# Shaping a minibinder for a tetracycline repressor-like domain

The target is a protein from Actinomycetes containing a tetracyclin repressor-like C-terminal domain. Its binding site is almost entirely helical, mixing hydrophobic side chains with charged ones.

Target sequence: MSHSGTSLEHNVTEEAVRTFKLTTIRVMENLGAAVARRYPKLTEREAFELVAVAAGLAGMLYPSANPPPVLVELYAKDPEVAAACIPFEPTLKRALAVFAAGLPAVR

The starting minibinder has 75 residues and three helices: MDFDDFSFFILVAIGALYLYLKKKNGDNISEKTRELDEAVEREMEIAEEILDDEELEEQIEAGKKALEALIDLID

In silico complex, binder last:
């Protein structure tokens, strides 16, 4: 009994997404364990949460650091708008420092 | 694209960066790394089939920045 090419493609894609999400959680757990070893102020659970926040914030902030050409032209023409732009790396680092400091405090 | 799809792209970037750092530094983040390494490599192959080159590069760069920020924090 053989499957159609469409059935095989669907099963691979669906299985791939499921497996990828599970694998990424395992990677995040391993990164969290490494963080907790080097930063023992946090439990492993708290370190995992820090890794998750870092990934999420980077994903949300990255587009603002790489604006399309039309916004680049606007920033060049309007200093008030350019000054309101959120810098990617300093904002990410400050947020993670605040989050890491806050986790023990709300334990 | 909804939030789950966006998170999927970031998770691709973290997976790719994990394999890159492990290969380059030789760090053993987990004692069960062989099975994880094989699974992540398989998943990166699939992600390359699903995402175009620009989308994949953007997610890899975002993941690299996230990891750099974490390293700066814990150093």
């Amino acid at each position: 009994m053989s499957h159609s090419g469409t059935s095989l493609e669907h099963n691979v894609t669906e299985e791939a997404v499921r497996t990828f999400k599970l694998t990424t959680i395992r990677v995040m757990e391993n990164l969290g364990a490494a963080v907790a070893r080097r930063y023992p102020k946090l439990t492993e659970r708290e370190a995992f949460e820090l890794v998750a926040v870092a990934a999420g914030l980077a994903g949300m902030l990255y587009p603002s650091a790489n604006p399309p050409p039309v916004l680049v032209e606007l920033y060049a023409k309007d200093p008030e708008v350019a000054a309101a732009c959120i810098p990617f790396e300093p904002t990410l680092k400050r947020a993670l420092a605040v989050f890491a400091a806050g986790l023990p405090a709300v334990r | 694209m909804d939030f789950d799809d966006f998170s999927f792209f970031i998770l691709v970037a973290i997976g790719a960066l994990y394999l890159y750092l492990k290969k380059k530094n030789g760090d053993n983040i987990s004692e069960k790394t062989r099975e994880l390494d094989e699974a992540v490599e398989r998943e990166m192959e699939i992600a390359e089939e699903i995402l175009d080159d620009e989308e994949l590069e953007e997610q890899i760069e975002a993941g690299k920045k996230a990891l750099e920020a974490l390293i700066d924090l814990i150093d």

All structures and outcomes here come from computation rather than experiment. Each trial makes replacements in the binder and is compared with the incumbent, the best design so far.

## 1. Leu36 to Ala

Problem: What does Leu36 to Ala do in helix 2?

Solution: It is predicted to be harmless, and the incumbent stays. Leucine rests against target Arg26 and Val27, whereas alanine only grazes Val27 and Asn30. The binder shifts and trades contacts elsewhere, perhaps compensating.

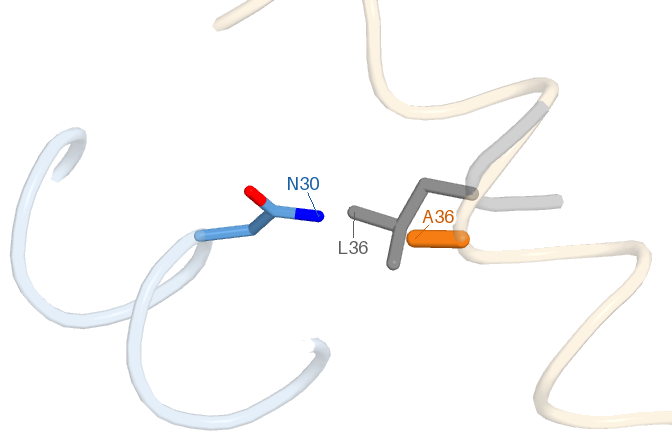
Leu36 (gray) to Ala (orange) near target Asn30 (blue), with the old binder laid onto the new pose. Each close-up shows one of several predicted models, with close polar atoms joined by dashes; the text follows the consensus of the predictions, so the two can differ.

## 2. Leu11 to Phe, Leu36 to Lys, Ala66 to Arg

Problem: How do these replacements, one per helix, fare together?

Solution: The variant ranks worse and is dropped. The original residues meet target Phe20 and Thr24, Arg26 and Val27, and Ala54, respectively. Added bulk or charge could disturb any of these patches, but the variant cannot be placed reliably.

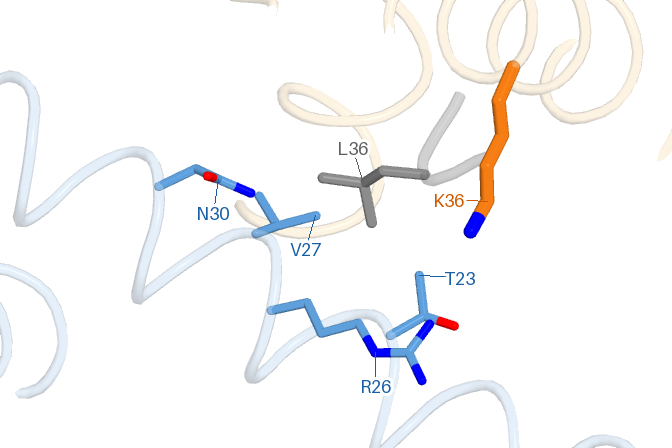
Leu36 to Lys, laid onto the earlier pose, near target Thr23, Arg26, Val27 and Asn30.

## 3. Val40 to Ala

Problem: What follows from Val40 to Ala in helix 2?

Solution: Predicted affinity is about the same, so valine stays. Its contact with target Thr23 disappears, while binder Phe8 gains target Val17 and Lys21. The Thr23 contact seems dispensable here.

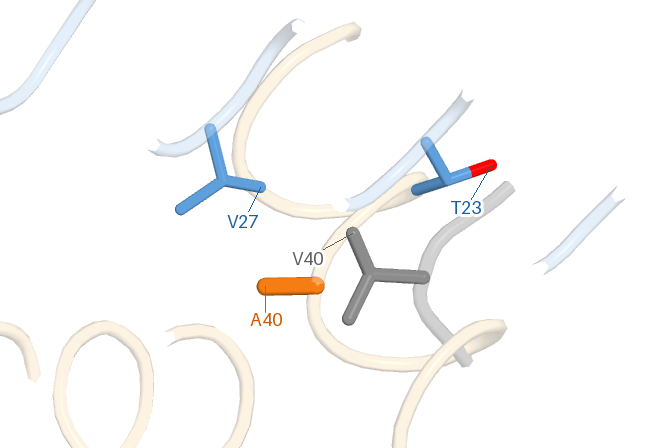
Val40 to Ala near target Thr23 and Val27.

## 4. Leu73 to Lys

Problem: How does Leu73 to Lys fare in helix 3?

Solution: It is expected to reduce affinity and is rejected. Leucine nestles against target Leu50, Leu96 and Ala97. With lysine the binding mode becomes uncertain, probably because a charge suits this greasy patch poorly.

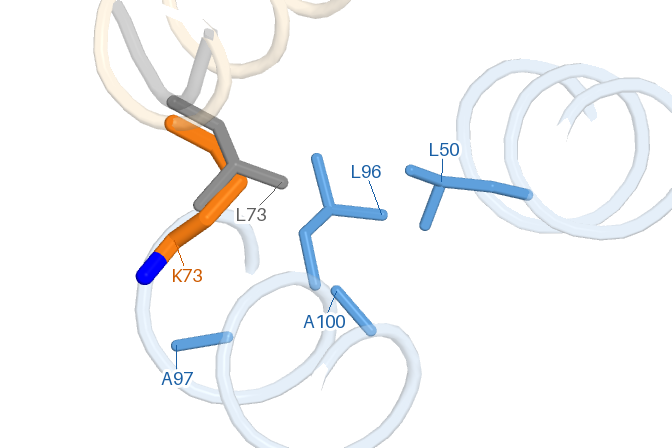
Leu73 to Lys near target Leu50, Leu96, Ala97 and Ala100.

## 5. Phe8 to Tyr, Ile29 to Leu, Lys65 to Asp

Problem: What does this combination do?

Solution: It scores below the incumbent and is discarded. Originally, Phe8 touches target Phe20, loop residue Ile29 brushes target Leu31, and Lys65 lies against target Phe88 while forming a salt bridge with Glu89. Aspartate could repel Glu89, but no dependable pose emerges and no replacement is isolated.

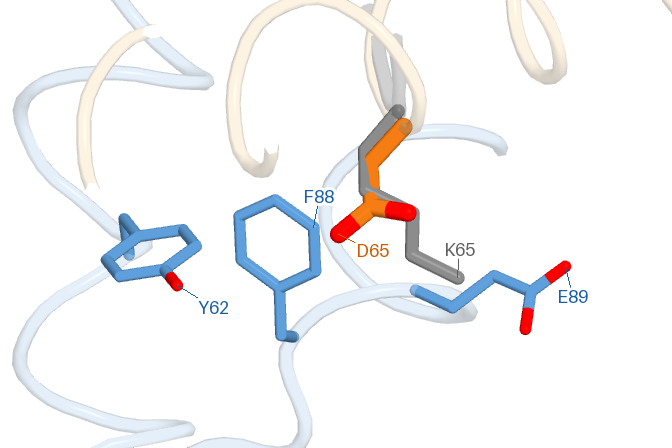
Lys65 to Asp near target Tyr62, Phe88 and Glu89.

## 6. Leu70 to Pro

Problem: What is the effect of Leu70 to Pro in helix 3?

Solution: It is predicted to be harmful, so leucine remains. Leucine reaches target Leu50, Val51, Ala54 and Leu96, whereas the variant has no trustworthy placement. Proline is smaller and lacks a backbone hydrogen-bond donor, so both packing and helix may suffer.

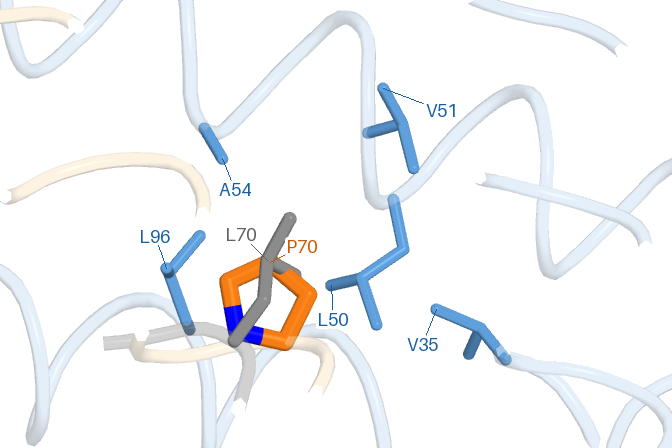
Leu70 to Pro near target Leu50, Val51, Ala54 and Leu96.

## 7. Leu21 to Phe

Problem: What does Leu21 to Phe do in helix 1?

Solution: It is expected to enhance affinity, and the variant becomes the incumbent. Leucine makes no lasting target contact, but phenylalanine reaches target Leu31 and Ala34, and binder Tyr18 also gains Leu31. The larger ring apparently covers hydrophobic surface that leucine misses.

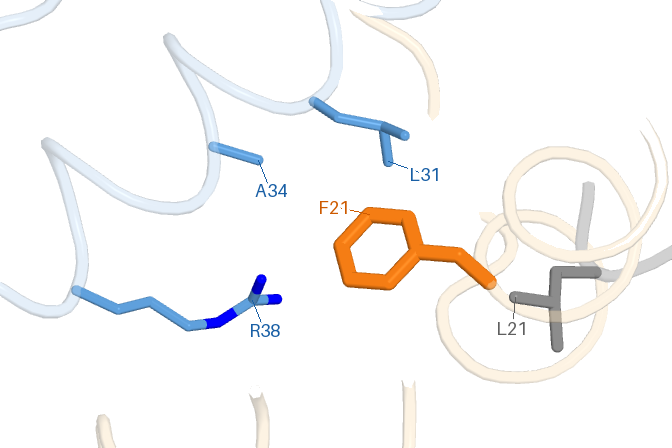
Leu21 to Phe near target Leu31, Ala34 and Arg38.

## 8. Ser30 to Pro

Problem: How does Ser30 to Pro fare in the loop after helix 1?

Solution: The two designs rank about level, and serine stays. Neither residue consistently touches the target.

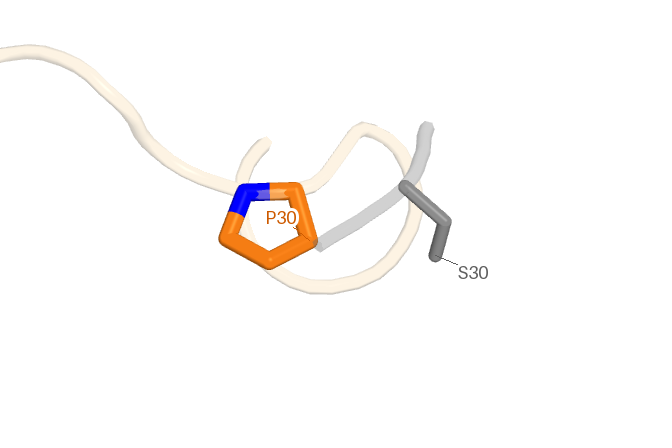
Ser30 to Pro, with no target residue close enough to draw.

## 9. Asp72 to Ile

Problem: What follows from Asp72 to Ile in helix 3?

Solution: Predicted affinity is lower, so aspartate is retained. It forms a salt bridge with target Lys93, which isoleucine merely skims. Losing that charge pair is the likely cost.

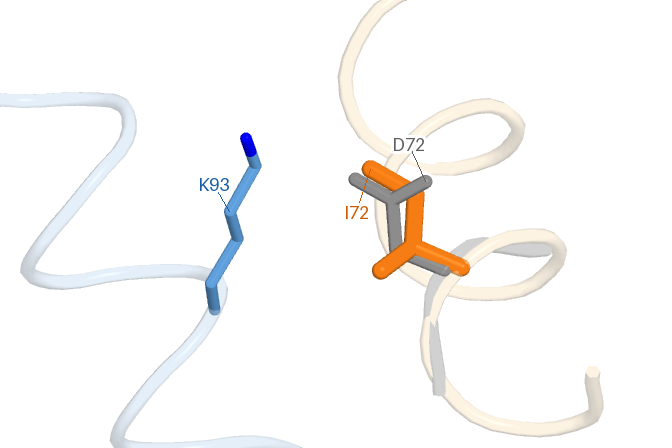
Asp72 to Ile beside target Lys93.

## 10. Ile74 to Met

Problem: What does Ile74 to Met do near the binder's C-terminus?

Solution: It scores about even with the incumbent and is not adopted. Methionine keeps isoleucine's contacts with target Arg38 and Tyr39 and adds Val35, but binder Leu70 loses target Val51. Gain and loss may cancel.

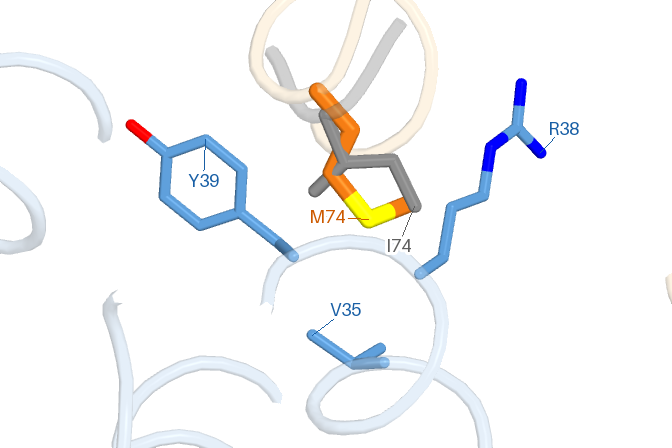
Ile74 to Met near target Val35, Arg38 and Tyr39.

## 11. Ala66 to Glu

Problem: How does Ala66 to Glu fare in helix 3?

Solution: It ranks far worse and is rejected. Alanine sits against target Ala54, while the glutamate variant finds no convincing pose. This nonpolar spot probably has little room for a long, charged side chain, which also fits the arginine in trial 2.

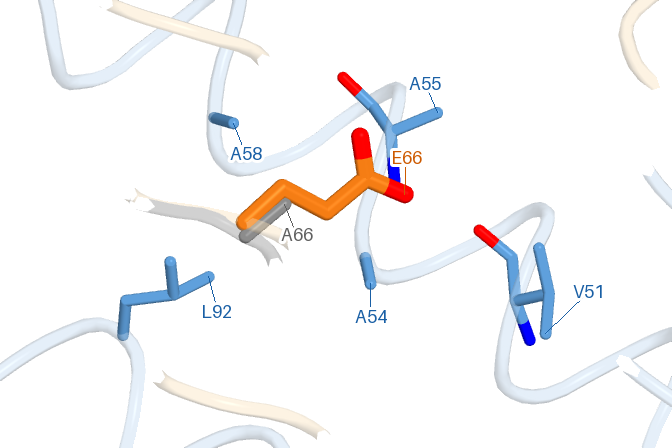
Ala66 to Glu near target Val51, Ala54, Ala55, Ala58 and Leu92.

## 12. Leu11 to Asp

Problem: What is the effect of Leu11 to Asp in helix 1?

Solution: Predicted affinity is much higher, making this the incumbent. Leucine touches target Phe20 and Thr24. Aspartate forms a salt bridge with target Lys21 and a hydrogen bond with Thr24, and binder Ser7 gains a hydrogen bond to Lys21. The acid seems to satisfy polar partners that leucine cannot.

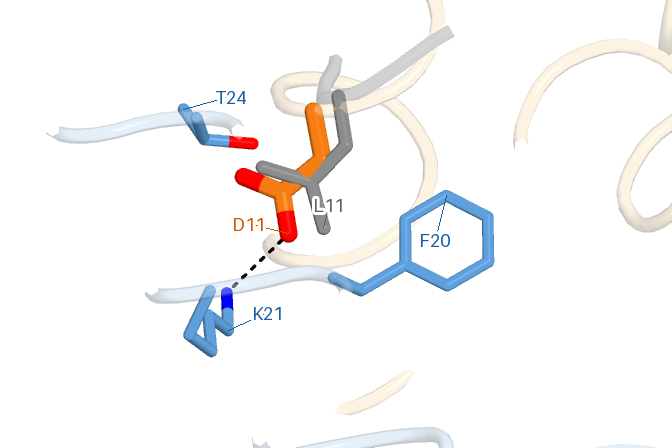
Leu11 to Asp near target Phe20, Lys21 and Thr24.

## 13. Leu17 to Arg, Glu58 to Met, Glu61 to Ala

Problem: How do these replacements in helices 1 and 3 fare together?

Solution: They score far below the incumbent and are dropped. Arginine gives up Leu17's hydrophobic contact with target Leu31, while positions 58 and 61 still touch target Tyr62. That makes arginine a plausible culprit, though it is not tested alone.

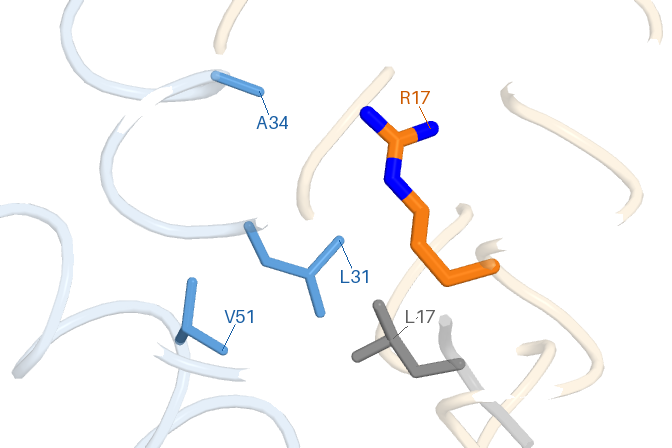
Leu17 to Arg near target Leu31, Ala34 and Val51.

## 14. Asp5 to His, Tyr18 to Phe, Ile74 to Met

Problem: What do these replacements do together?

Solution: The set is predicted to be helpful, and all three join the incumbent. Position 5 still has no stable target contact, Phe18 keeps target Val27 and Leu31, and Met74 trades target Arg38 for Val35 while keeping Tyr39. Binder Phe3 and Phe8 gain target Val17, though other contacts lapse. No single replacement earns the credit, and Met74 alone is neutral in trial 10.

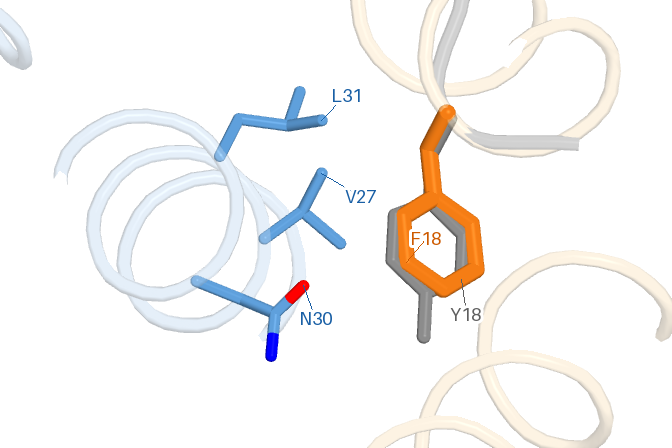
Tyr18 to Phe near target Val27, Asn30 and Leu31.

## 15. Asp11 to Ala

Problem: What follows from Asp11 to Ala in helix 1?

Solution: It is expected to reduce affinity sharply, so aspartate stays. Alanine keeps target Phe20 but loses Thr24 and the salt bridge to Lys21. Since leucine also falls well short of aspartate, charge probably matters more than size here.

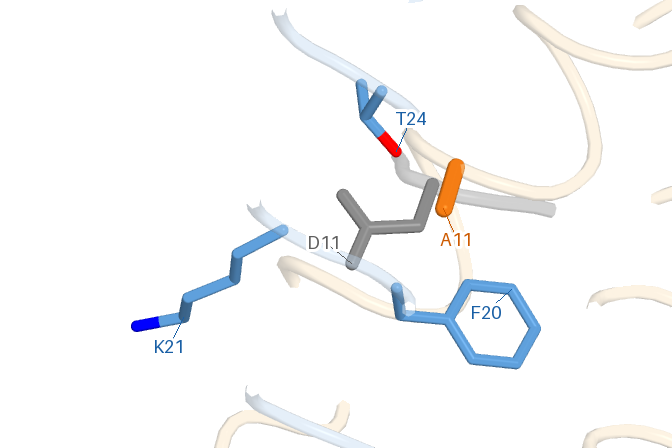
Asp11 to Ala near target Phe20, Lys21 and Thr24.

## 16. Ser30 to Pro

Problem: How does Ser30 to Pro fare in the present incumbent?

Solution: It ranks far worse and is discarded. Neither residue engages the target, so local contacts do not explain this. Elsewhere, binder Phe3 loses target Thr13 and binder Gln59 loses target Gly59. The contrast with trial 8 suggests that a replacement's effect depends on the surrounding design.

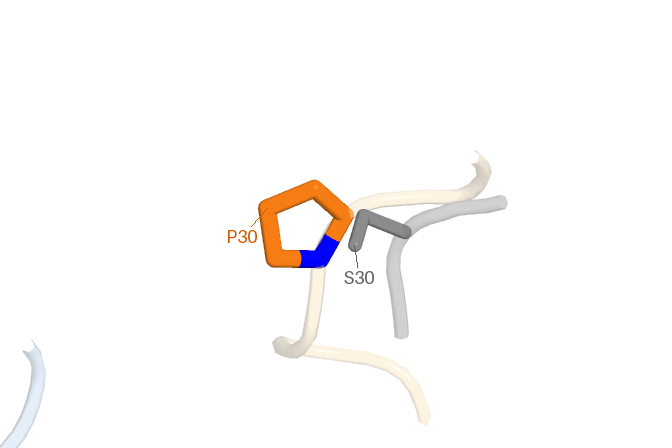
Ser30 to Pro, with no target residue near enough to show.

## 17. Glu43 to Ala

Problem: What does Glu43 to Ala do in helix 2?

Solution: Predicted affinity is much lower, and glutamate remains. It spans target Phe20 and Thr23, while alanine reaches only Phe20. Binder Phe3 also loses target Thr13 and Val17, so glutamate's length may help seat the binder more widely.

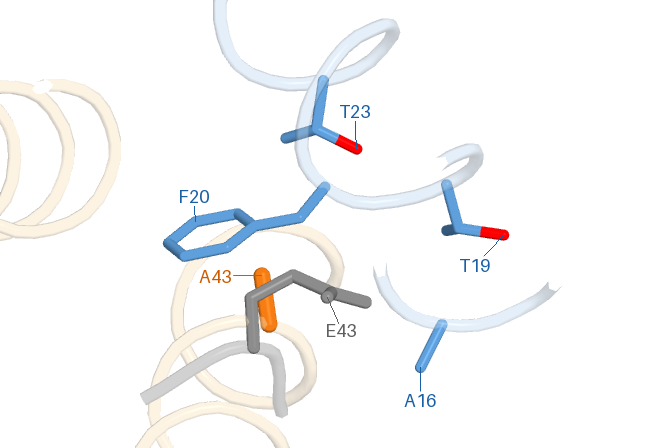
Glu43 to Ala near target Ala16, Thr19, Phe20 and Thr23.

## 18. Gln59 to Met

Problem: What is the effect of Gln59 to Met in helix 3?

Solution: It is predicted to be very harmful and is rejected. Glutamine lies against target Gly59 and hydrogen-bonds to its backbone, whereas methionine holds no target contact. The two are similar in size, so the missing amide probably matters.

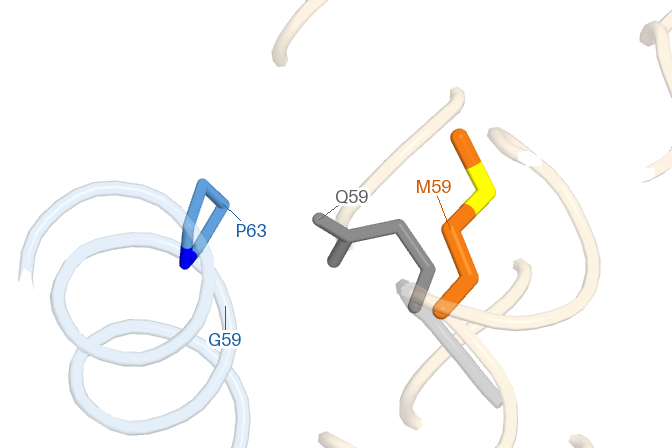
Gln59 to Met near target Gly59 and Pro63.

## What the target wants

The best design comes from trial 14 and ranks far better than the start, with a confidently predicted interface. It carries Asp5 to His, Leu11 to Asp, Tyr18 to Phe, Leu21 to Phe and Ile74 to Met.

Final sequence: MDFDHFSFFIDVAIGALFLYFKKKNGDNISEKTRELDEAVEREMEIAEEILDDEELEEQIEAGKKALEALIDLMD

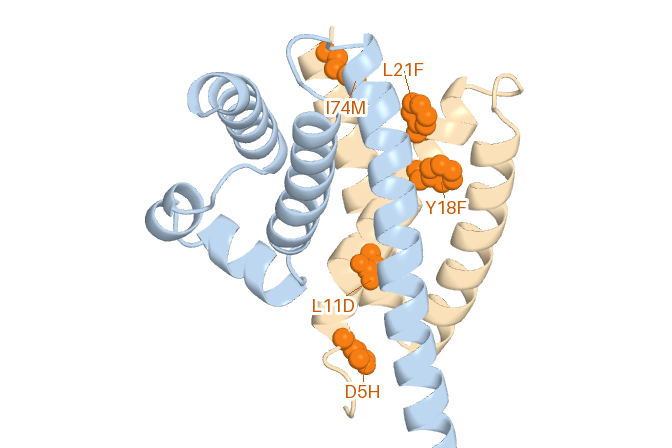
The final complex, with the target pale blue, the binder pale orange and side chains that differ from the start as orange spheres.

The predictions favor hydrophobic coverage of two areas. Binder Ile14, Leu17, Phe18 and Phe21 cover the surface around target Val27 and Leu31, with the ring at 21 preferred over leucine. Binder Leu70 and Leu73 cover the patch around target Leu50, Leu96 and Ala97, while a small Ala66 fits against target Ala54.

They also favor specific polar residues in the binder: Asp11 facing target Lys21, Gln59 at the backbone of target Gly59, Asp72 beside target Lys93, and a long Glu43 across target Phe20 and Thr23. Binder Lys65 pairs with target Glu89, though it is never tested alone.

Binder positions 36 and 40 tolerate alanine in the starting design, and 74 accepts isoleucine or methionine. The predictions argue against charge at 66 or 73, proline at 70 or, in the final design, at 30, and nonpolar replacements at 11, 43, 59 or 72.